# Substitutions in a nanobody against a PH domain-containing protein

The target is a PH domain-containing protein from the fish group Eupercaria, and the sequence used here may be just one domain of it.

Target sequence: MSKLDEHGKWRKHWFVLCDTSLRYYRDIEAEELNDLDGEIDLASCVNVSDCEVEKNYGLQIQTKRAVFTLSAMTSRIQRNWVKLLKQAIQYNLQ

Starting nanobody: QVQLVESGGGLAKPGGSLRLSCVATGTFDSIKNAGWYRQAPGKDRELVAEITSGGSTNYADSVKGRFTISRDDAKNAVYLQMSDLKSEDTAVYYCNIVAVFIGDDYKIERNYWGQGTRVTVSS

The predicted pose of the binder on its target:
């Protein structure tokens, strides 16, 4: 999956969904080295939704402080991520 | 999705030994980190020992040299060998694992906890 960075560019990442965060790394090797590209705090997430993007299949993660825009290569991958993230937000609301 | 079954607790005398076992069952790809925690009456839960997927271990100062954590990935099991037991080791011991689930283009890591097994050390 890819993420829109602060400069408006799409960057491909390897995403690891944890109990309270969505971590992203340049690739699997970066994860093995604990070389984190960034982290989204799921405890602060208020919503996950589909969104229109120029190419591919978009979704947005809305937190108390920021909105993160992601894209997937297929509709199936995008729908699966929205489902996973909605489930993770529910766990953090308990 | 994942269930932990703890065993091996019970009553011991000072200087005695016990071996705790924790077996993870369910659908998951691997165990990343695993550990044992304990909670004595009126106290907070504390780390006792932990072990990584690579085999690195970490122990609380109060148990170093007396307790040994190990894992058997073929059985999805985590063990705590307790030796030279002391009355202050009396607590409910909890197994914790981080289970890994691998998808097409992502990974999920989730913490799971056992129900606890009681260890009592008394003369």
């Amino acid at each position: 999956m890819s993420k829109l960075d602060e400069h408006g560019k799409w960057r491909k990442h390897w995403f690891v969904l944890c109990d309270t965060s969505l971590r992203y790394y340049r690739d699997i090797e970066a994860e093995e080295l604990n070389d984190l590209d960034g982290e989204i705090d799921l405890a602060s997430c208020v919503n996950v939704s589909d969104c229109e993007v120029e190419k591919n299949y978009g979704l947005q993660i809305q937190t108390k402080r920021a909105v993160f825009t992601l894209s997937a290569m297929t509709s199936r991958i995008q729908r699966n991520w929205v489902k996973l993230l909605k489930q993770a937000i529910q766990y953090n609301l308990q | 999705q994942v269930q932990l079954v703890e065993s091996g607790g019970g009553l011991a005398k000072p200087g005695g030994s016990l071996r705790l076992s924790c077996v993870a069952t369910g659908t998951f790809d691997s165990i990343k980190n695993a550990g044992w925690y304990r909670q004595a009456p009126g106290k907070d839960r504390e780390l006792v020992a932990e072990i990584t997927s690579g085999g690195s271990t970490n122990y609380a100062d109060s148990v170093k040299g007396r307790f040994t954590i190990s894992r058997d990935d073929a059985k999805n099991a985590v063990y705590l060998q307790m030796s030279d037991l002391k009355s202050e080791d009396t607590a409910v011991y909890y197994c914790n694992i981080v289970a890994v689930f691998i998808g097409d283009d992502y990974k999920i890591e989730r913490n799971y906890w056992g129900q606890g097994t009681r260890v009592t050390v008394s003369s």

The site on the target combines strand residues (Met1 and Trp14 through Cys18), the loop residue Asp19, and helix residues (Glu31, Arg76, Ile77, Asn80, Trp81, Leu84, Ala88 and Tyr91). The nanobody meets it with its CDR3 loop, where Lys107 and Glu109 hydrogen-bond to the target strand, backbone to backbone. Numbering is sequential along each chain and follows no antibody scheme. Every residue named here with a number above 100 is the binder's, and the rest are the target's.

All structures and changes in binding are computed predictions, not measurements. Each mutant is made from the running best and compared with it, beginning with the starting nanobody.

Mutant 1. Does the Asp105Ser, Tyr106Asp mutant hold on to the target more tightly? Result: Seemingly not; its predicted grip loosens greatly. Asp105 only grazes the target, but Tyr106 hydrogen-bonds to Asn80 and rests against Trp81 and Leu84. The mutant cannot be placed reliably, so its contacts are unknown. A charged aspartate is plausibly a poor match for that hydrophobic patch.

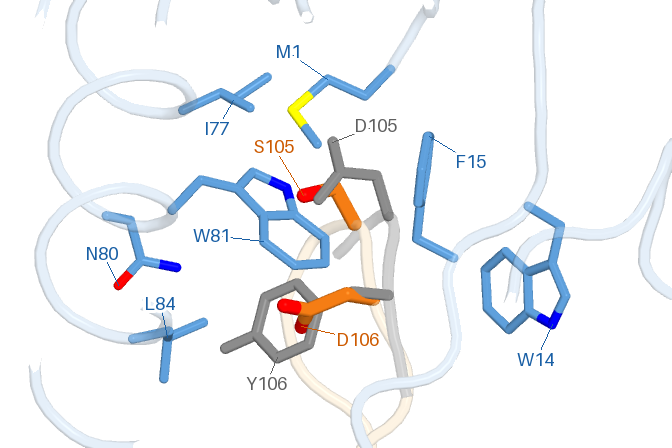
Asp105Ser and Tyr106Asp laid onto the earlier design's pose near target Asn80, Trp81 and Leu84, with old side chains gray, new ones orange and target residues blue. These views use one predicted model apiece and draw its polar contacts as dashes; the description keeps to bonds found in a majority of the models.

Mutant 2. Is Asp105Asn with Tyr106Pro bad news for binding? Result: Neither good nor bad, as predicted binding is about the same, and the starting design stays. Pro106 lacks the hydrogen bond to Asn80 but keeps contact with Trp81 and Leu84 and adds Phe15 and Leu17. Asn105 lies against Trp81 and makes a backbone hydrogen bond to it. This suggests that nonpolar contact at 106 need not come from an aromatic ring.

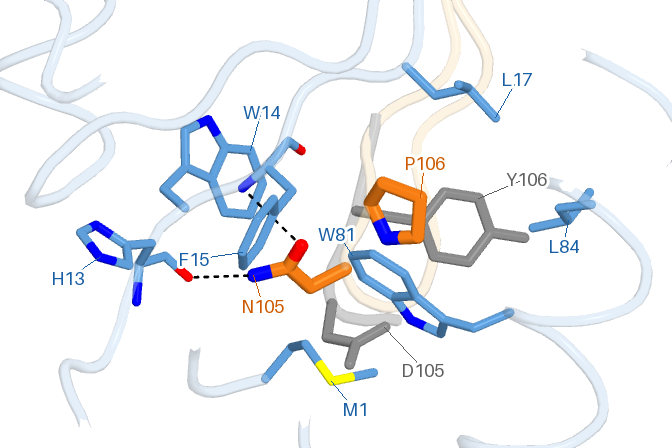
Asp105Asn and Tyr106Pro with target Phe15, Leu17, Trp81 and Leu84.

Mutant 3. Do Asp104Thr and Lys107Tyr compromise binding relative to the running best? Result: Yes, they are predicted to compromise it severely. Asp104 forms a salt bridge with Arg76, and Lys107 forms one with Glu31 while leaning on Val16. No dependable pose emerges for the mutant. Neither new side chain is charged, so lost charge pairing is a likely cause, though the share of each substitution is unknown.

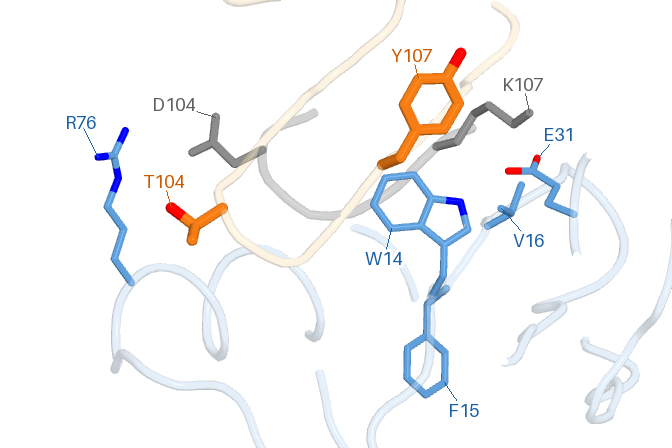
Asp104Thr and Lys107Tyr with target Val16, Glu31 and Arg76.

Mutant 4. Would the Glu109Phe, Asn111Pro mutant be a stronger or a weaker candidate for binding? Result: Weaker, the prediction says. Phe109 removes a negative charge near Glu31, keeps the Val16 and Leu17 contacts and reaches Cys18. Pro111, however, loses the hydrogen bonds that Asn111 makes to Asp19, and the Asp104 salt bridge and Tyr106's contact with Leu84 also go. These losses may outweigh the gains, which include hydrogen bonds from Asp105 to Met1 and Phe15.

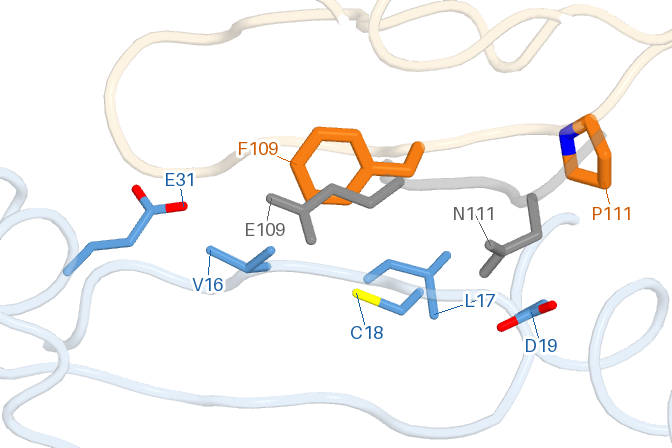
Glu109Phe and Asn111Pro with target Val16, Cys18, Asp19 and Glu31.

Mutant 5. Does the Asp105Gly, Asn111Lys mutant grip the target more tightly? Result: Seemingly not; its modelled grip stays similar, and it is not carried forward. Gly105, like the aspartate, only brushes the target. Lys111 keeps the backbone hydrogen bond to Asp19 and rests against it, in place of asparagine's side-chain bond. Tyr106 gains contact with Phe15 while Asp104 loses its salt bridge, so gains and losses may cancel.

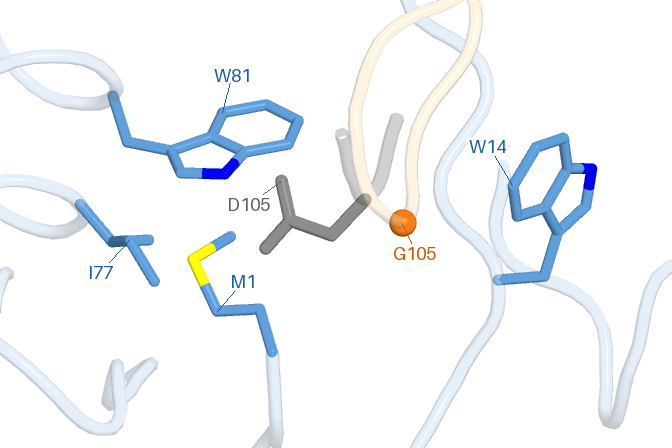
Asp105Gly with target Met1, Trp14, Ile77 and Trp81.

Mutant 6. Might Glu109Arg with Asn111Ile be bad news for binding? Result: Yes, the prediction is very bad news. Arginine looks like a natural partner for Glu31, but isoleucine's side chain cannot hydrogen-bond to Asp19 as asparagine's does. The mutant's placement is too uncertain for contacts to explain the result.

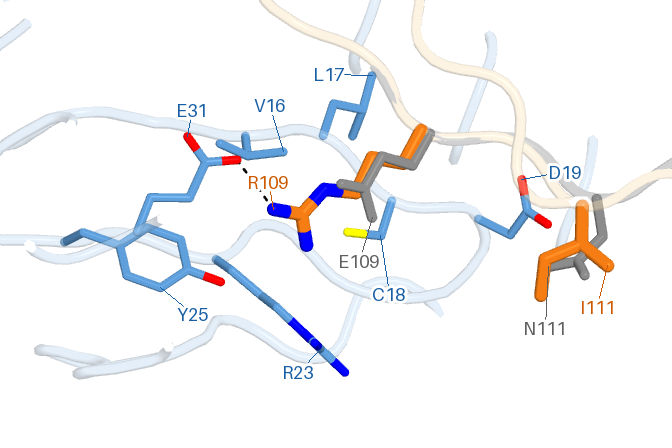
Glu109Arg and Asn111Ile with target Val16, Asp19, Arg23 and Glu31.

Mutant 7. Do Asp104Glu and Glu109Phe compromise binding relative to the running best? Result: Yes, they compromise predicted binding. Glu104 preserves the salt bridge to Arg76, Phe109 adds Cys18 to its Val16 and Leu17 contacts, and Asp105 gains a hydrogen bond to the Met1 backbone. The contacts do not explain the decline, although Glu109Phe falls under suspicion because mutant 4 shares it.

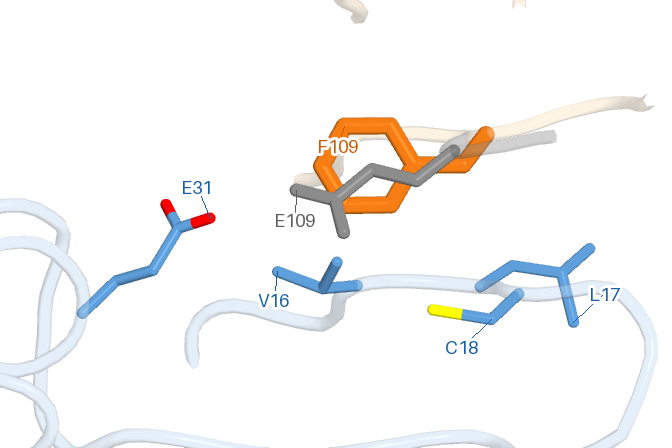
Glu109Phe with target Val16, Leu17, Cys18 and Glu31.

Mutant 8. Would the Tyr106Met, Arg110Trp mutant be a stronger or a weaker candidate? Result: Far stronger in the prediction, and it becomes the running best. Arg110 forms a salt bridge with Asp19 and touches Tyr91, whereas Trp110 spreads across Cys18, Asp19, Ala88 and Tyr91. Met106 gives up a hydrogen bond but fits against Asn80, Trp81 and Leu84. Elsewhere, Asp104 and Asp105 settle against Ile77, Asp105 bonds to Met1, and Lys107 loses its backbone bond to Phe15. Better burial of nonpolar surface probably repays the lost polar contacts, but the credit belongs to the pair.

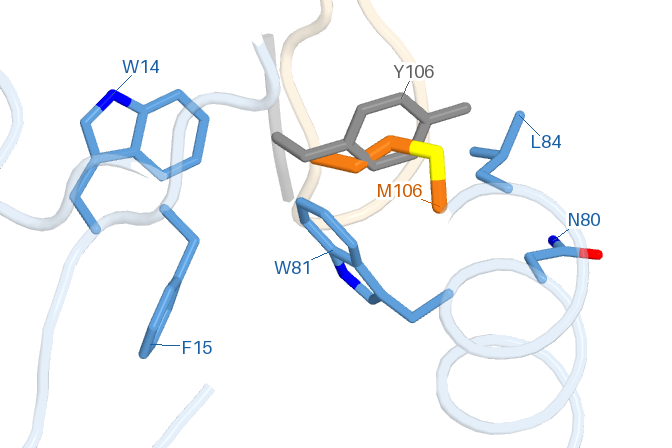
Tyr106Met with target Asn80, Trp81 and Leu84.

Mutant 9. Does the Met106Val, Glu109Thr mutant hold on more tightly? Result: Seemingly not; its computed grip loosens sharply. Val106 still touches Trp81 and Leu84 but not Asn80, and Thr109 keeps the backbone bond to Leu17 but leaves Val16. Asp104 also parts from Ile77, and Asp105 from Met1. Both new side chains are shorter and branch near the backbone, so they may lack the necessary reach.

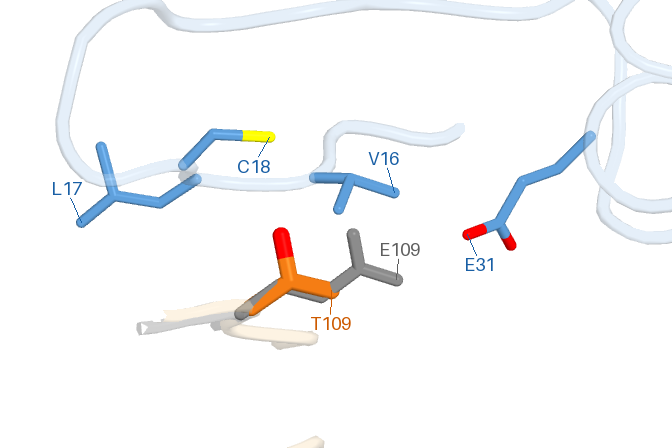
Glu109Thr with target Val16, Leu17, Cys18 and Glu31.

Mutant 10. Is Glu109Ile with Asn111Phe bad news for the binder? Result: Yes, predicted binding is far worse. Ile109 keeps the Val16 and Leu17 contacts and removes the like charge near Glu31. Phe111 stays against Asp19 with its backbone hydrogen bond intact, but the side-chain bond is gone. Covering a carboxylate with a nonpolar ring may be costly, and losing Glu109 may contribute too.

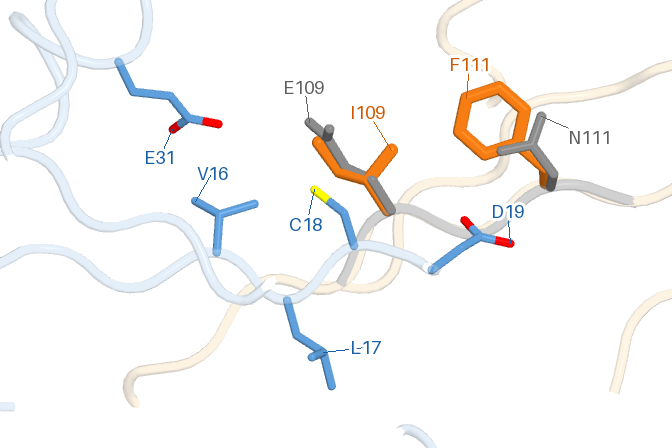
Glu109Ile and Asn111Phe with target Val16, Leu17, Asp19 and Glu31.

Mutant 11. Do Ile108Met and Trp110Val compromise binding relative to the running best? Result: Yes, modelled binding suffers greatly. Met108 touches Leu17 and Leu84 just as isoleucine does. Val110, however, merely skims Asp19 and gives up tryptophan's contacts with Cys18, Ala88 and Tyr91, while Asn111 sits less snugly against Asp19. The missing ring is the likelier cause.

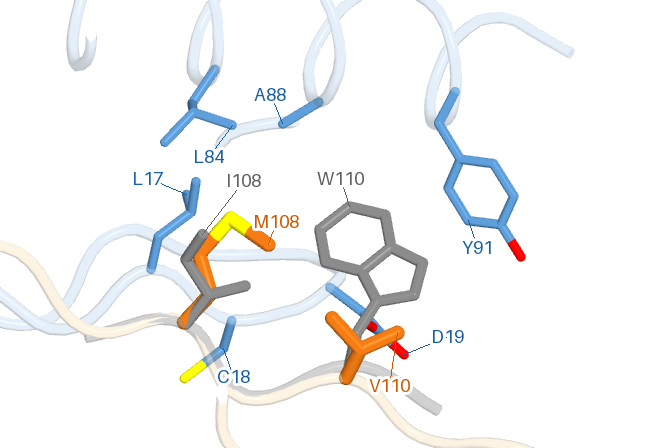
Ile108Met and Trp110Val with target Leu17, Asp19, Leu84, Ala88 and Tyr91.

Mutant 12. Would the Trp110Lys, Asn111His mutant make a stronger or a weaker candidate? Result: Weaker, by the computation. Lys110 could in principle pair with Asp19, but it hardly reaches it and loses tryptophan's other contacts. His111 stays against Asp19 and keeps the backbone bond, without the side-chain one. A positive charge at 110 seems not to replace a broad aromatic face.

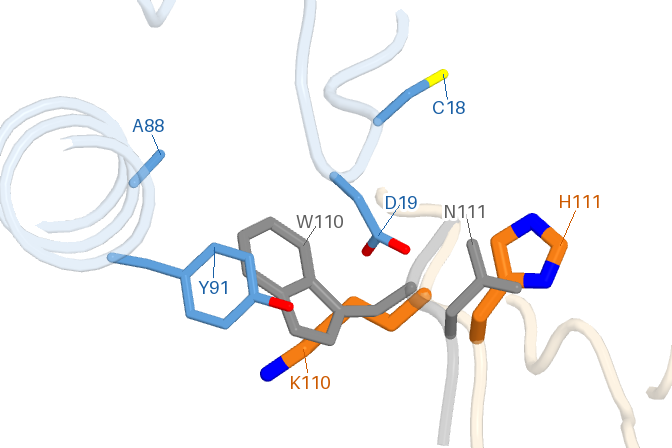
Trp110Lys and Asn111His with target Cys18, Asp19, Ala88 and Tyr91.

Mutant 13. Does the Met106Tyr, Ile108Val mutant hold the target more tightly? Result: Seemingly not; its predicted grip is much looser. The restored Tyr106 meets Trp81 and Leu84 but not Asn80, and Val108 keeps Leu17 but loses Leu84. Asp104 loses Arg76 and Ile77, and Asp105 loses its bond to Met1. The bulkier tyrosine may displace that stretch of the loop, though this mutant cannot separate the substitutions.

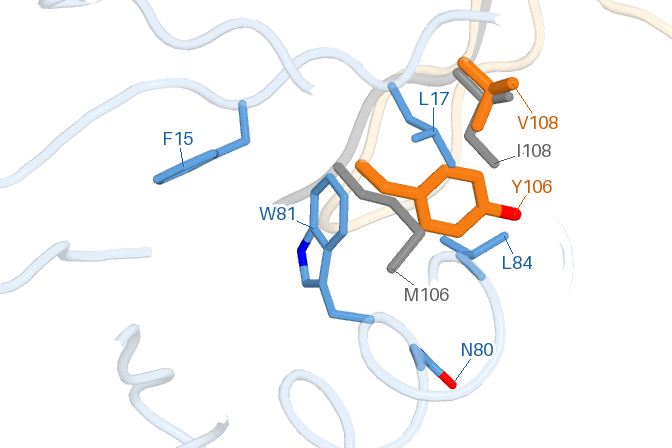
Met106Tyr and Ile108Val with target Leu17, Asn80, Trp81 and Leu84.

Mutant 14. Might Asp104Glu with Ile108Val be bad news for binding? Result: No, it is good news: predicted binding improves, and this becomes the running best. Glu104 keeps the Arg76 salt bridge and the Ile77 contact, while Val108 again lets go of Leu84. No new contact explains the gain, though the longer glutamate might meet Arg76 with less strain. Each substitution has appeared in a losing mutant, which points toward their partners there, Glu109Phe and Met106Tyr, as the liabilities.

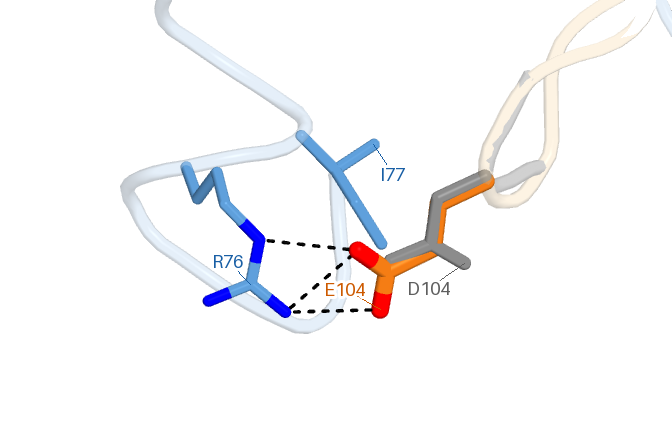
Asp104Glu with target Arg76 and Ile77.

Mutant 15. Do Asp105Val and Asn111Glu compromise binding relative to the running best? Result: Yes, the expected loss is large. Val105 lies against Ile77 and Trp81 but lacks Asp105's hydrogen bonds to Met1 and Trp81, and Glu104 leaves Ile77. Glu111 keeps its backbone bond but sets a negative charge beside Asp19. Repulsion and lost hydrogen bonds probably outweigh the new contacts that Met106 and Lys107 make along the target strand.

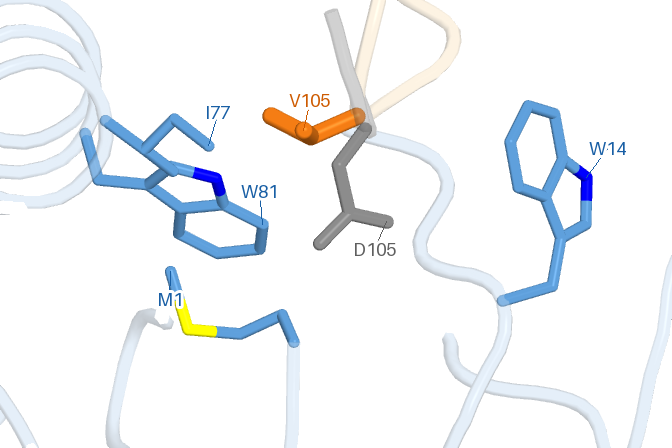
Asp105Val with target Met1, Trp14, Ile77 and Trp81.

Mutant 16. Would the Glu109Met, Trp110Val mutant be a stronger or a weaker candidate? Result: Far weaker, as modelled. Met109 retains the Val16 and Leu17 contacts with no charge near Glu31. Val110 again keeps only a faint touch on Asp19, so uncovering Cys18, Ala88 and Tyr91 is a likely cause, as in mutant 11.

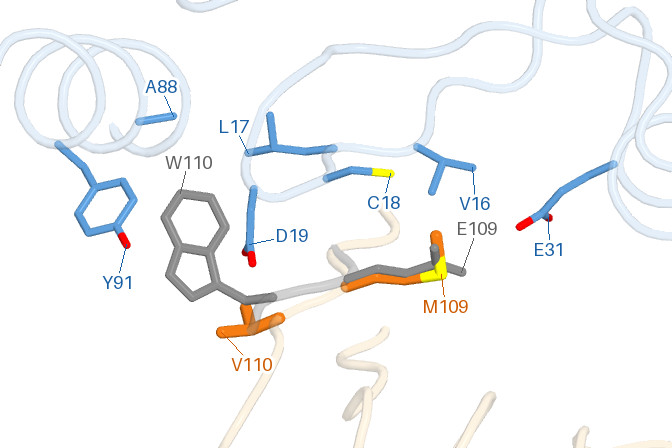
Glu109Met and Trp110Val with target Val16, Cys18, Asp19, Ala88 and Tyr91.

The best design overall is mutant 14, which carries Asp104Glu, Tyr106Met, Ile108Val and Arg110Trp. Its interface is modelled with confidence, and it is predicted to bind far better than the starting nanobody.

Final sequence: QVQLVESGGGLAKPGGSLRLSCVATGTFDSIKNAGWYRQAPGKDRELVAEITSGGSTNYADSVKGRFTISRDDAKNAVYLQMSDLKSEDTAVYYCNIVAVFIGEDMKVEWNYWGQGTRVTVSS

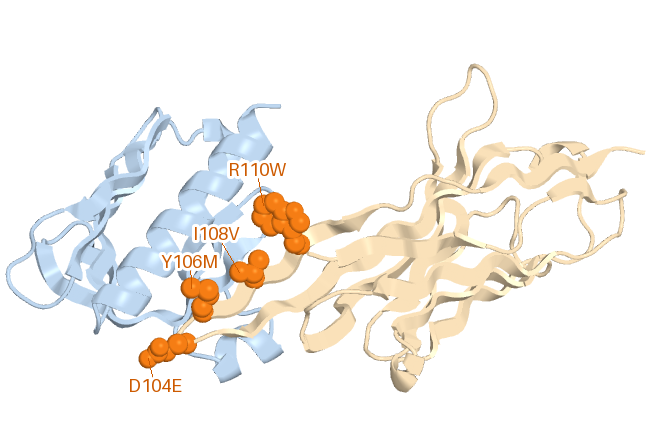
The whole final complex, with the target pale blue, the binder pale orange and the side chains that differ from the start as orange spheres.

The predictions favor a CDR3 that pairs its backbone with target Leu17, through positions 107 and 109, and covers the nonpolar surface alongside. They prefer a large aromatic at 110, where tryptophan spans Cys18, Asp19, Ala88 and Tyr91, together with a flexible hydrophobic residue at 106, where methionine meets Asn80, Trp81 and Leu84. At 108, a valine against Leu17 can be enough.

Around these, the favored residues are polar: an acid at 104 for Arg76, aspartate at 105 for the Met1 backbone, lysine at 107 for Glu31, and a hydrogen-bonding asparagine at 111 for Asp19. Glu109 is best kept despite its closeness to Glu31, since every mutant that replaces it fares worse.

The predictions disfavor mutants with valine or lysine in place of Trp110, with aspartate, valine or a return to tyrosine at 106, or with an acidic or nonpolar residue at 111. They also disfavor removing the charges at 104 and 107 together. Because every mutant changes two positions, each single-position preference remains an inference.